Nanobody edits against a YbaB/EbfC protein from Nocardia farcinica

The target is a bacterial protein of the YbaB/EbfC DNA-binding family.

Target sequence: MTEDLERLAGHVAELDAAVHAVRGTACSPDGSVYMEVDIYGAITRLQLTDFAMERGPQRLAQLVTTCHDRAHAAAVTAARAAHDSVRAQQDSRGLR

Starting nanobody: QVQLQESGGGLVQAGGSLRLSCAASGSISSINIMGWYRQAPGKEREFVAGILDDGLTDYADSVKGRFTISRDNDTVYLQMNSLKPEDTAVYYCAAISFSGGPRRGPANYWGQGTQVTVSS

Backbone model:
Amino acid sequence: MTEDLERLAGHVAELDAAVHAVRGTACSPDGSVYMEVDIYGAITRLQLTDFAMERGPQRLAQLVTTCHDRAHAAAVTAARAAHDSVRAQQDSRGLR
Amino acid sequence: QVQLQESGGGLVQAGGSLRLSCAASGSISSINIMGWYRQAPGKEREFVAGILDDGLTDYADSVKGRFTISRDNDTVYLQMNSLKPEDTAVYYCAAISFSGGPRRGPANYWGQGTQVTVSS
Repeated sequence: MTEDLERLAGHVAELDAAVHAVRGTACSPDGSVYMEVDIYGAITRLQLTDFAMERGPQRLAQLVTTCHDRAHAAAVTAARAAHDSVRAQQDSRGLR
Repeated sequence: QVQLQESGGGLVQAGGSLRLSCAASGSISSINIMGWYRQAPGKEREFVAGILDDGLTDYADSVKGRFTISRDNDTVYLQMNSLKPEDTAVYYCAAISFSGGPRRGPANYWGQGTQVTVSS
């Protein structure tokens, strides 16, 4: 019973670590914005290229907003993939 | 280390069409965006069209409905229909890579430019 609880806690910690490590990225098609976000949507990297200075502030704001939405969606997708991969590895280790 | 080679420019009458091509060579697997900018004499360079590696596109308002960007492997195309004299410019192919990681800026690559002249 205690060994089963410790094994489960280890599997949960492994899944949690993998999910929280992922980042999603996106860039705008005109090349002005690049963004990286975590699974909570926090921006972990934002880069503007020289092209951004040619867009004007309103268009640039639209591109940043769109990039954030796309990067966050990518992070969520990557988190699901990371979870499933670790889960499959855990299941494989449990079969002898 | 990406090289871009444009082709397809030239002289055309208003209402005509041209198709620009830009072939990329070198370390092209790292390219995230390919696209076109243009610069007319005495004017600032402006965005024309861009395409991501997943096919998402964007266009300047001045060319929407008339220009179509497409990509086939390492070559990007710009089909320009219903050309107007105000489309006269040097057209530059551009490529951008963000694969250098968090401490590196994006790598920007430019072609040499191809002249498009639209006469009335």

The target's site spans strands bearing C27, Y34, R45 and Q47, the S28–S32 loop, loop residues T49, F51 and R55, and helical E54, R59 and R70. Numbering runs sequentially along each chain, not by an antibody scheme. All structures and binding effects here are computed, not measured. Each variant is compared with the reference, the best design so far.

1. How is the favourability of binding affected by D58W/G105S? It is predicted to fall sharply. The binder's D58, in CDR2, lies against target P29 and forms a salt bridge with target R59, while CDR3's G105 only grazes target Q47. The variant has no reliable placement. Trading a charge pair for a bulky ring is a plausible cause, though the edits are not separated.

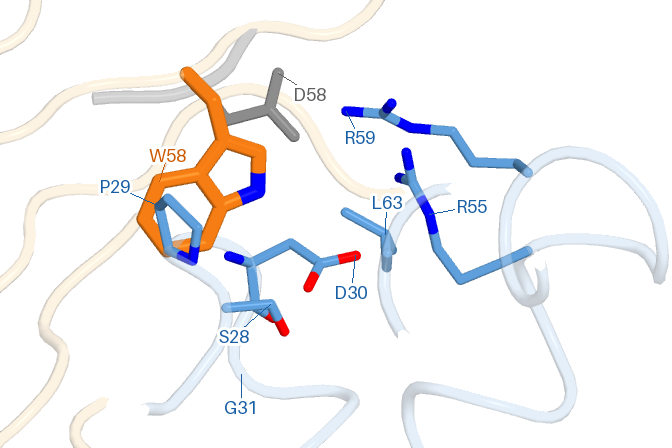
D58W laid onto the earlier pose near target P29, R55 and R59, with the old side chain gray, the new one orange and target residues blue. In every panel, a dashed line is a polar contact in that particular model; only those that persist from model to model count as bonds in the text.

2. Is G50A/L52F going to bind the target worse? Yes, much worse, by prediction. In the binder's CDR2, G50 brushes target P29 and L52 rests on target C27 and P29. Both edits add bulk beside this loop, and crowding may explain why no dependable pose emerges.

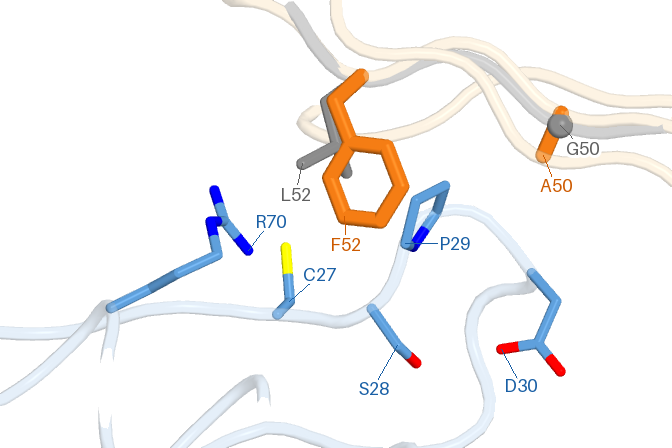
G50A/L52F laid onto the earlier pose beside target C27, S28 and P29.

3. Is G50S/I96V worth making? Probably not; binding is predicted to fall. The binder's I96, in CDR3, sits against target G31 and F51. Valine shortens it, while serine adds a side chain near target P29. The pose becomes uncertain, and either edit could be responsible.

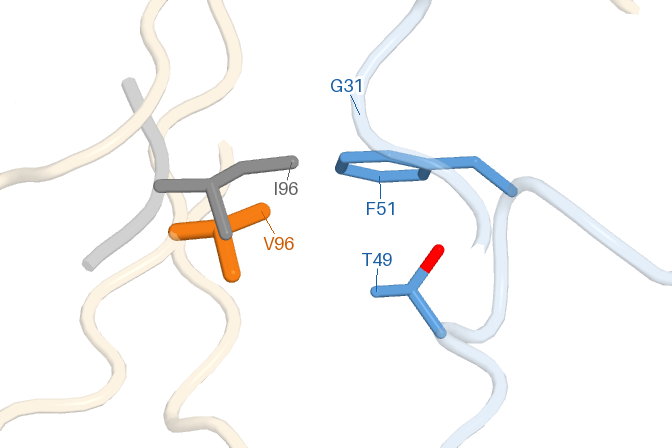
I96V with target G31, T49 and F51.

4. What does N108P do to binding? It is predicted to leave it about the same. CDR3's N108 only skims target F51, and proline makes no lasting contact. Binder D58 gains a salt bridge to target R55 as binder I96 leaves target G31, with no net benefit. The starting design remains the reference.

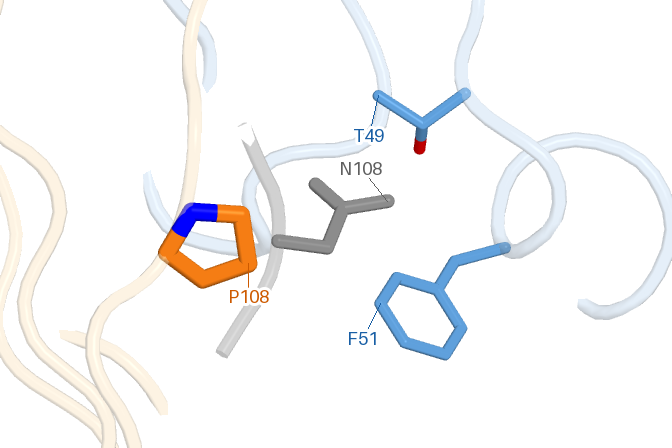
N108P with target T49 and F51.

5. Will I51K/F98L bind worse? No, about equally in the prediction. Binder position 51 grazes target P29 with either residue. In CDR3, leucine at 98 keeps phenylalanine's contacts with target C27 and Y34, and exchanges target T49 for A26 as the pose shifts. Another sizeable hydrophobic side chain appears able to cover this strand surface.

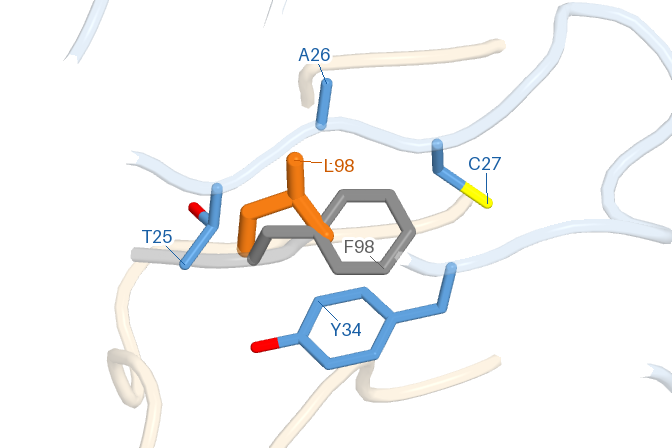
F98L, with the old binder laid onto the new pose, near target A26, C27 and Y34.

6. Is L52Y/D54Y worth it? Probably not; a large loss of binding is predicted. A ring again replaces binder L52 beside target C27 and P29, and binder D54 gives up the charge that pairs with target R70. No trustworthy pose remains. Crowding, the missing salt bridge or both could explain it.

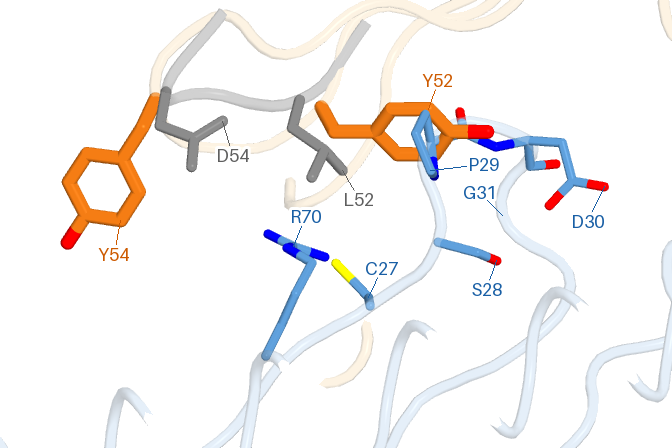
L52Y/D54Y laid onto the earlier pose near target C27, P29 and R70.

7. How does I96V alone affect binding? Its predicted favourability goes down. Removing one methyl group from the binder residue facing target G31 and F51 leaves the pose uncertain, perhaps because valine fills the space less well. This edit could account for the loss in variant 3 without G50S.

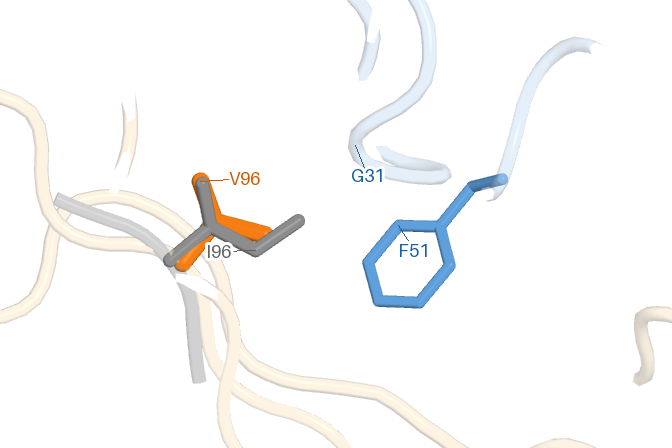
I96V with target G31 and F51.

8. Is L56S/R104Y going to bind worse? No, the prediction is about equal. CDR2's L56 lies against target P29 and R70, which serine scarcely reaches. CDR3's R104 has a backbone hydrogen bond to target Q47, whereas tyrosine holds no consistent contact. These interactions seem dispensable here.

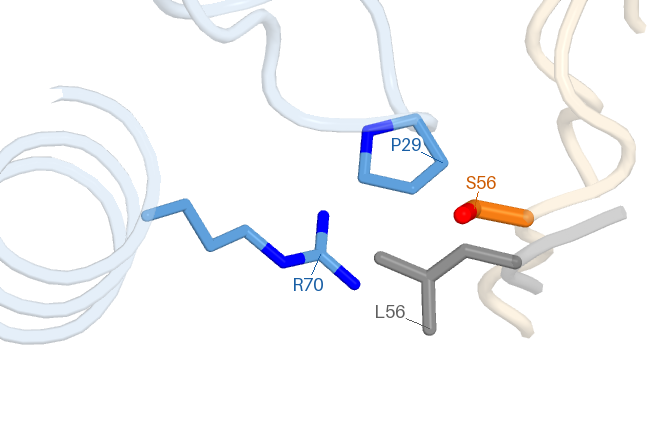
L56S with target P29 and R70.

9. Would I33V/D58N be worthwhile? Probably not; predicted binding drops steeply. CDR1's I33 contacts target C27, P29 and G31, and valine trims it. Asparagine keeps roughly the shape of binder D58 but lacks the charge that pairs with target R59. The variant cannot be placed reliably, and the lost charge is a suspect rather than a proven cause.

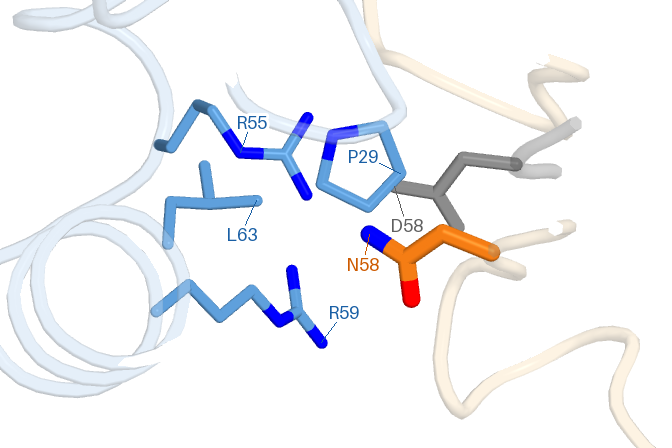
D58N with target P29, R55 and R59.

10. How is binding affected by I33A? Its predicted favourability goes up. Alanine gives up isoleucine's packing and only brushes target C27. The pose shifts: binder D58 adds a salt bridge to target R55 and binder F47 moves onto target F51, which binder Y37 and W110 leave. A small residue may let the nanobody settle better over the loop, which also points toward D58N in variant 9. I33A joins the reference.

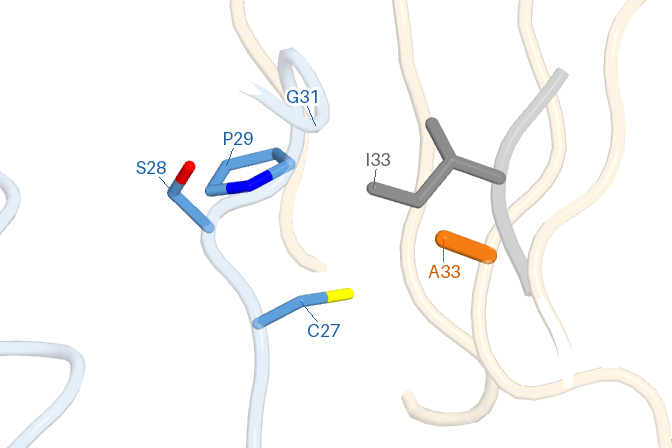
I33A with target C27, P29 and G31.

11. Will L52F alone bind worse? Yes, far worse in the model. Binder L52 now touches target C27, P29 and R70, and with phenylalanine there is no credible pose. This isolates an edit from variant 2 and suggests that the space is too tight for a ring.

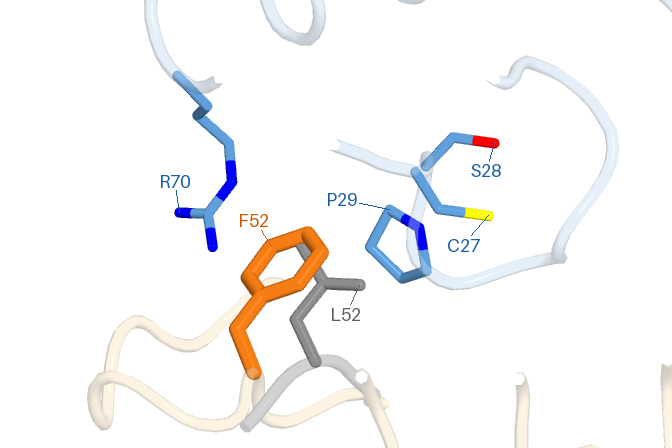
L52F with target C27, P29 and R70.

12. Is D58R/R104V worth trying? Probably not; binding is predicted to fall a long way. Binder D58 bridges to target R55 and R59, while binder R104 only grazes target R45. No reliable pose is found. Placing a positive charge next to target arginines is the likelier problem, since R104 tolerates replacement in variant 8.

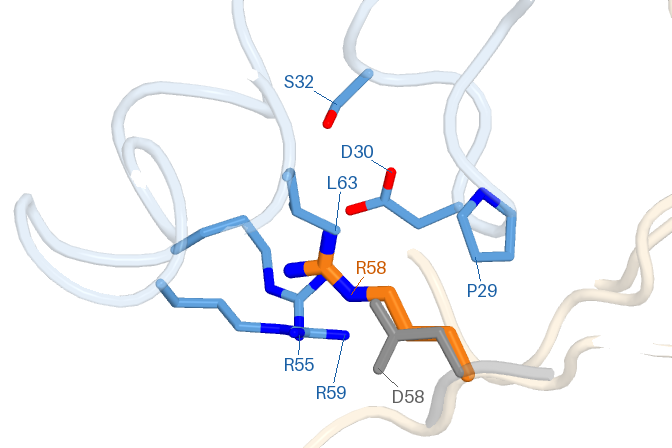
D58R laid onto the earlier pose near target D30, R55 and R59.

13. What does Y59E do to binding? Essentially nothing, by prediction. CDR2's Y59 just brushes target R55, and glutamate forms no stable contact. Negative charge near this basic patch apparently helps only if it can reach a partner.

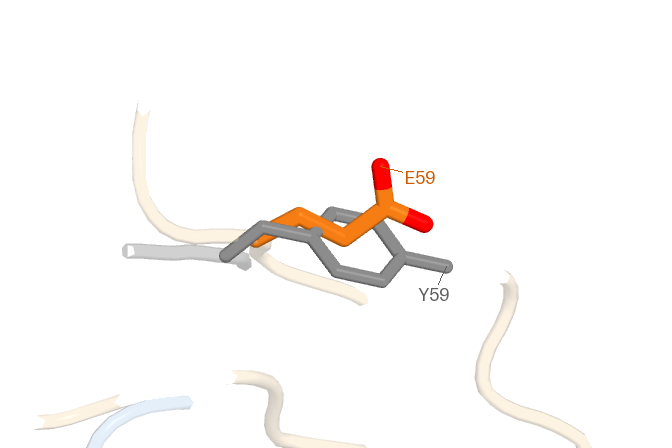
Y59E, with no target residue close enough to be drawn.

14. Is F98Y/N108P going to bind worse? No, it is predicted to bind better. In a shifted pose, binder Y98 keeps the ring contacts with target C27 and Y34 and adds Q47. It also hydrogen-bonds to the backbone of target G31 and S32, and makes a backbone hydrogen bond with target R45. Binder P108 only skims target F51. The contacts point to tyrosine, though this variant does not isolate it. Both edits join the reference.

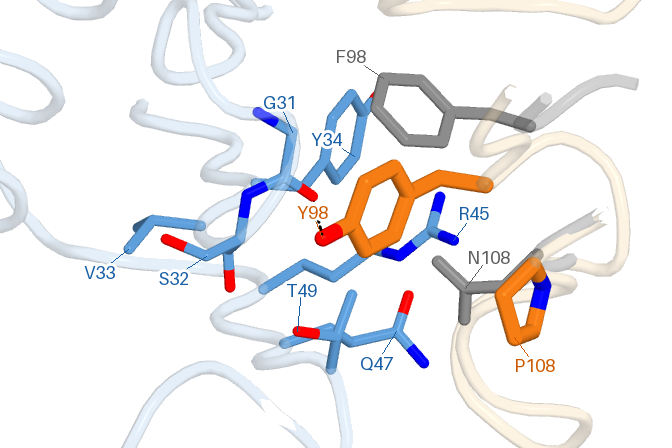
F98Y/N108P, with the old binder laid onto the new pose, near target G31, S32, Y34, R45 and Q47.

15. Is Y98T worth it? Probably not; a large drop in binding is predicted. Threonine keeps a hydroxyl but holds none of binder Y98's contacts. The backbone hydrogen bonds from binder I51 to target P29 and binder G101 to target R45 also disappear. This position seems to need a side chain large enough to reach the strands.

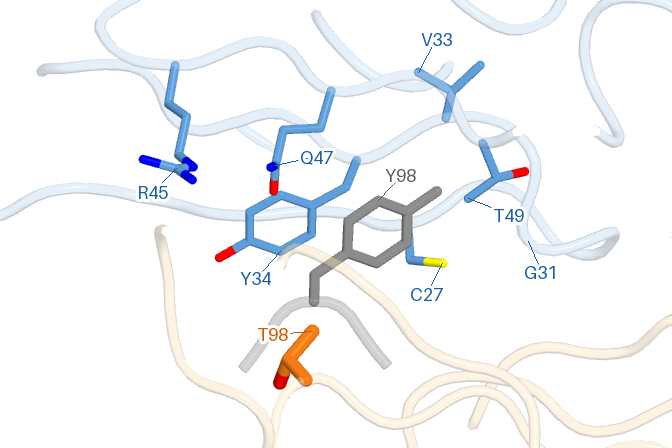
Y98T with target C27, G31, Y34 and Q47.

16. How does L52A/D53N affect binding? It is predicted to become more favourable. Binder L52 presses on target C27, S28 and P29, which alanine touches only lightly. Binder position 53 has no lasting contact either way. Binder N32 gains target Y34, and binder D58 no longer sits near the like charge of target D30. Relief of crowding would fit the losses with rings at 52, but D53N may contribute. Both edits enter the reference.

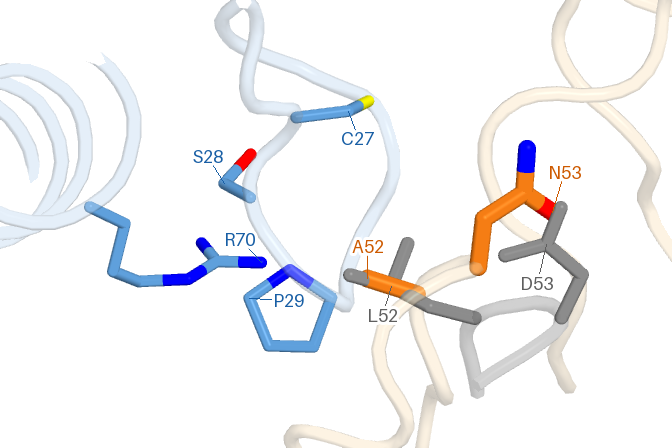
L52A/D53N with target C27, S28, P29 and R70.

17. Will Y98F/G101N bind worse? Yes, the prediction is worse. Binder F98 still lies against target C27, Y34 and Q47 but loses tyrosine's hydrogen bonds. In CDR3, G101 makes backbone hydrogen bonds to target R45 and Q47, whereas asparagine merely grazes R45. Either loss could matter.

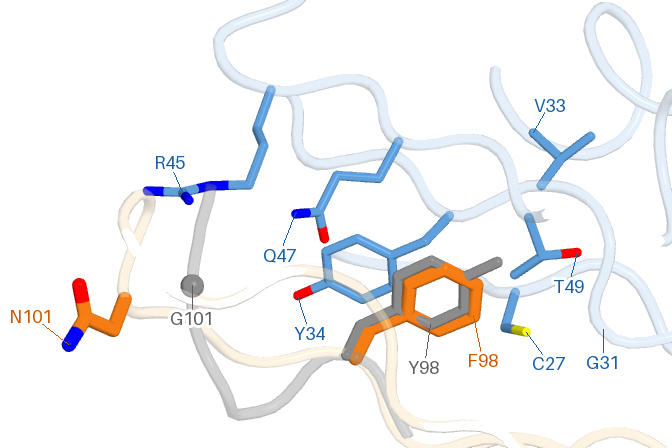
Y98F/G101N with target G31, Y34, R45 and Q47.

18. Is I96T/Y98F worth making? Not for binding; no change is expected. Binder position 98 again loses its hydrogen bonds. Binder T96 gives up isoleucine's contact with target F51 but hydrogen-bonds to the backbone of target G31. That bond, impossible for valine's side chain, may compensate. Alternatively, the tyrosine hydroxyl matters less than it appears, and G101N explains variant 17.

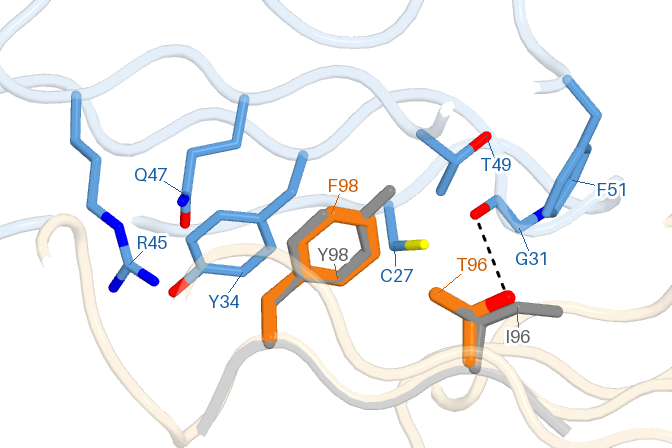
I96T/Y98F with target G31, Y34 and F51.

19. How is binding affected by Y59R/P106F? Its predicted favourability goes down. Arginine at binder position 59 loses tyrosine's faint contact with target R55, while CDR3's F106 rests on target T49 as proline does. Elsewhere, binder R104 approaches the like charge of target R45, binder R45 loses its salt bridge to target E54, and binder I96 leaves target F51. Removing proline may reshape CDR3, but the edits are not separated.

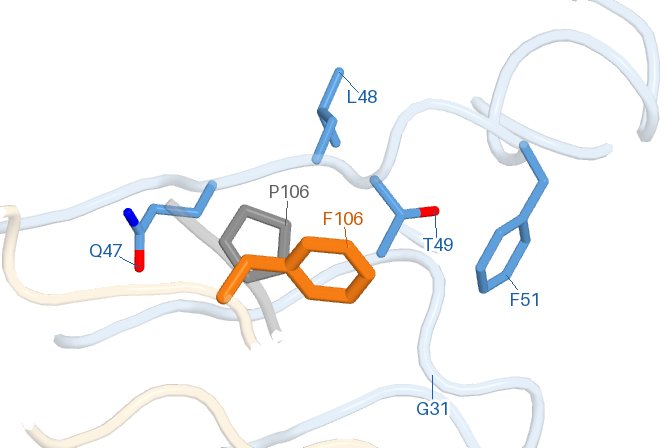
P106F with target Q47, T49 and F51.

The best design overall is variant 16, carrying I33A/L52A/D53N/F98Y/N108P. It is predicted to bind far better than the start, with a confidently modelled interface.

Final sequence: QVQLQESGGGLVQAGGSLRLSCAASGSISSINAMGWYRQAPGKEREFVAGIANDGLTDYADSVKGRFTISRDNDTVYLQMNSLKPEDTAVYYCAAISYSGGPRRGPAPYWGQGTQVTVSS

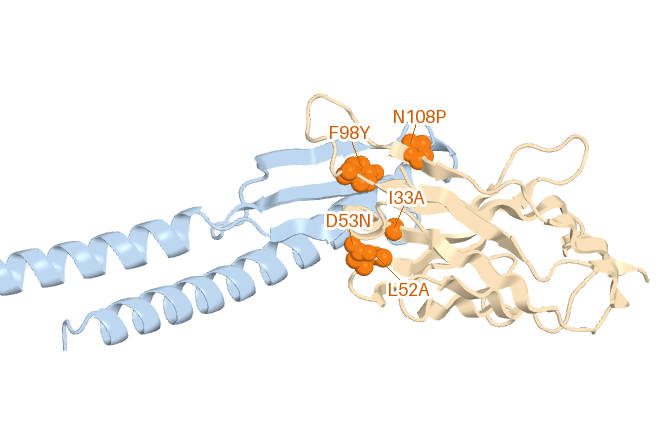
The final complex, with the target pale blue, the binder pale orange and side chains that differ from the start as orange spheres.

For this target, the predictions favor small residues at binder positions 33 and 52, beside target C27 and P29. They favor a sizeable side chain at binder 98 against target C27 and Y34, with tyrosine also reaching the loop backbone. Binder 96 suits isoleucine against target G31 and F51, or possibly a hydrogen-bonding threonine. Binder D58 seems best left acidic to meet target R55 and R59, although every replacement came with a second edit.

The final model also keeps salt bridges from binder D54 to target R70 and binder R45 to target E54, backbone bonds through binder I51 and G101, and framework contacts from binder Y37, F47 and W110 around target D30, F51 and R55. The predictions argue against rings at binder 52, valine at 96, a short side chain at 98 and, less directly, losing the negative charge at 58.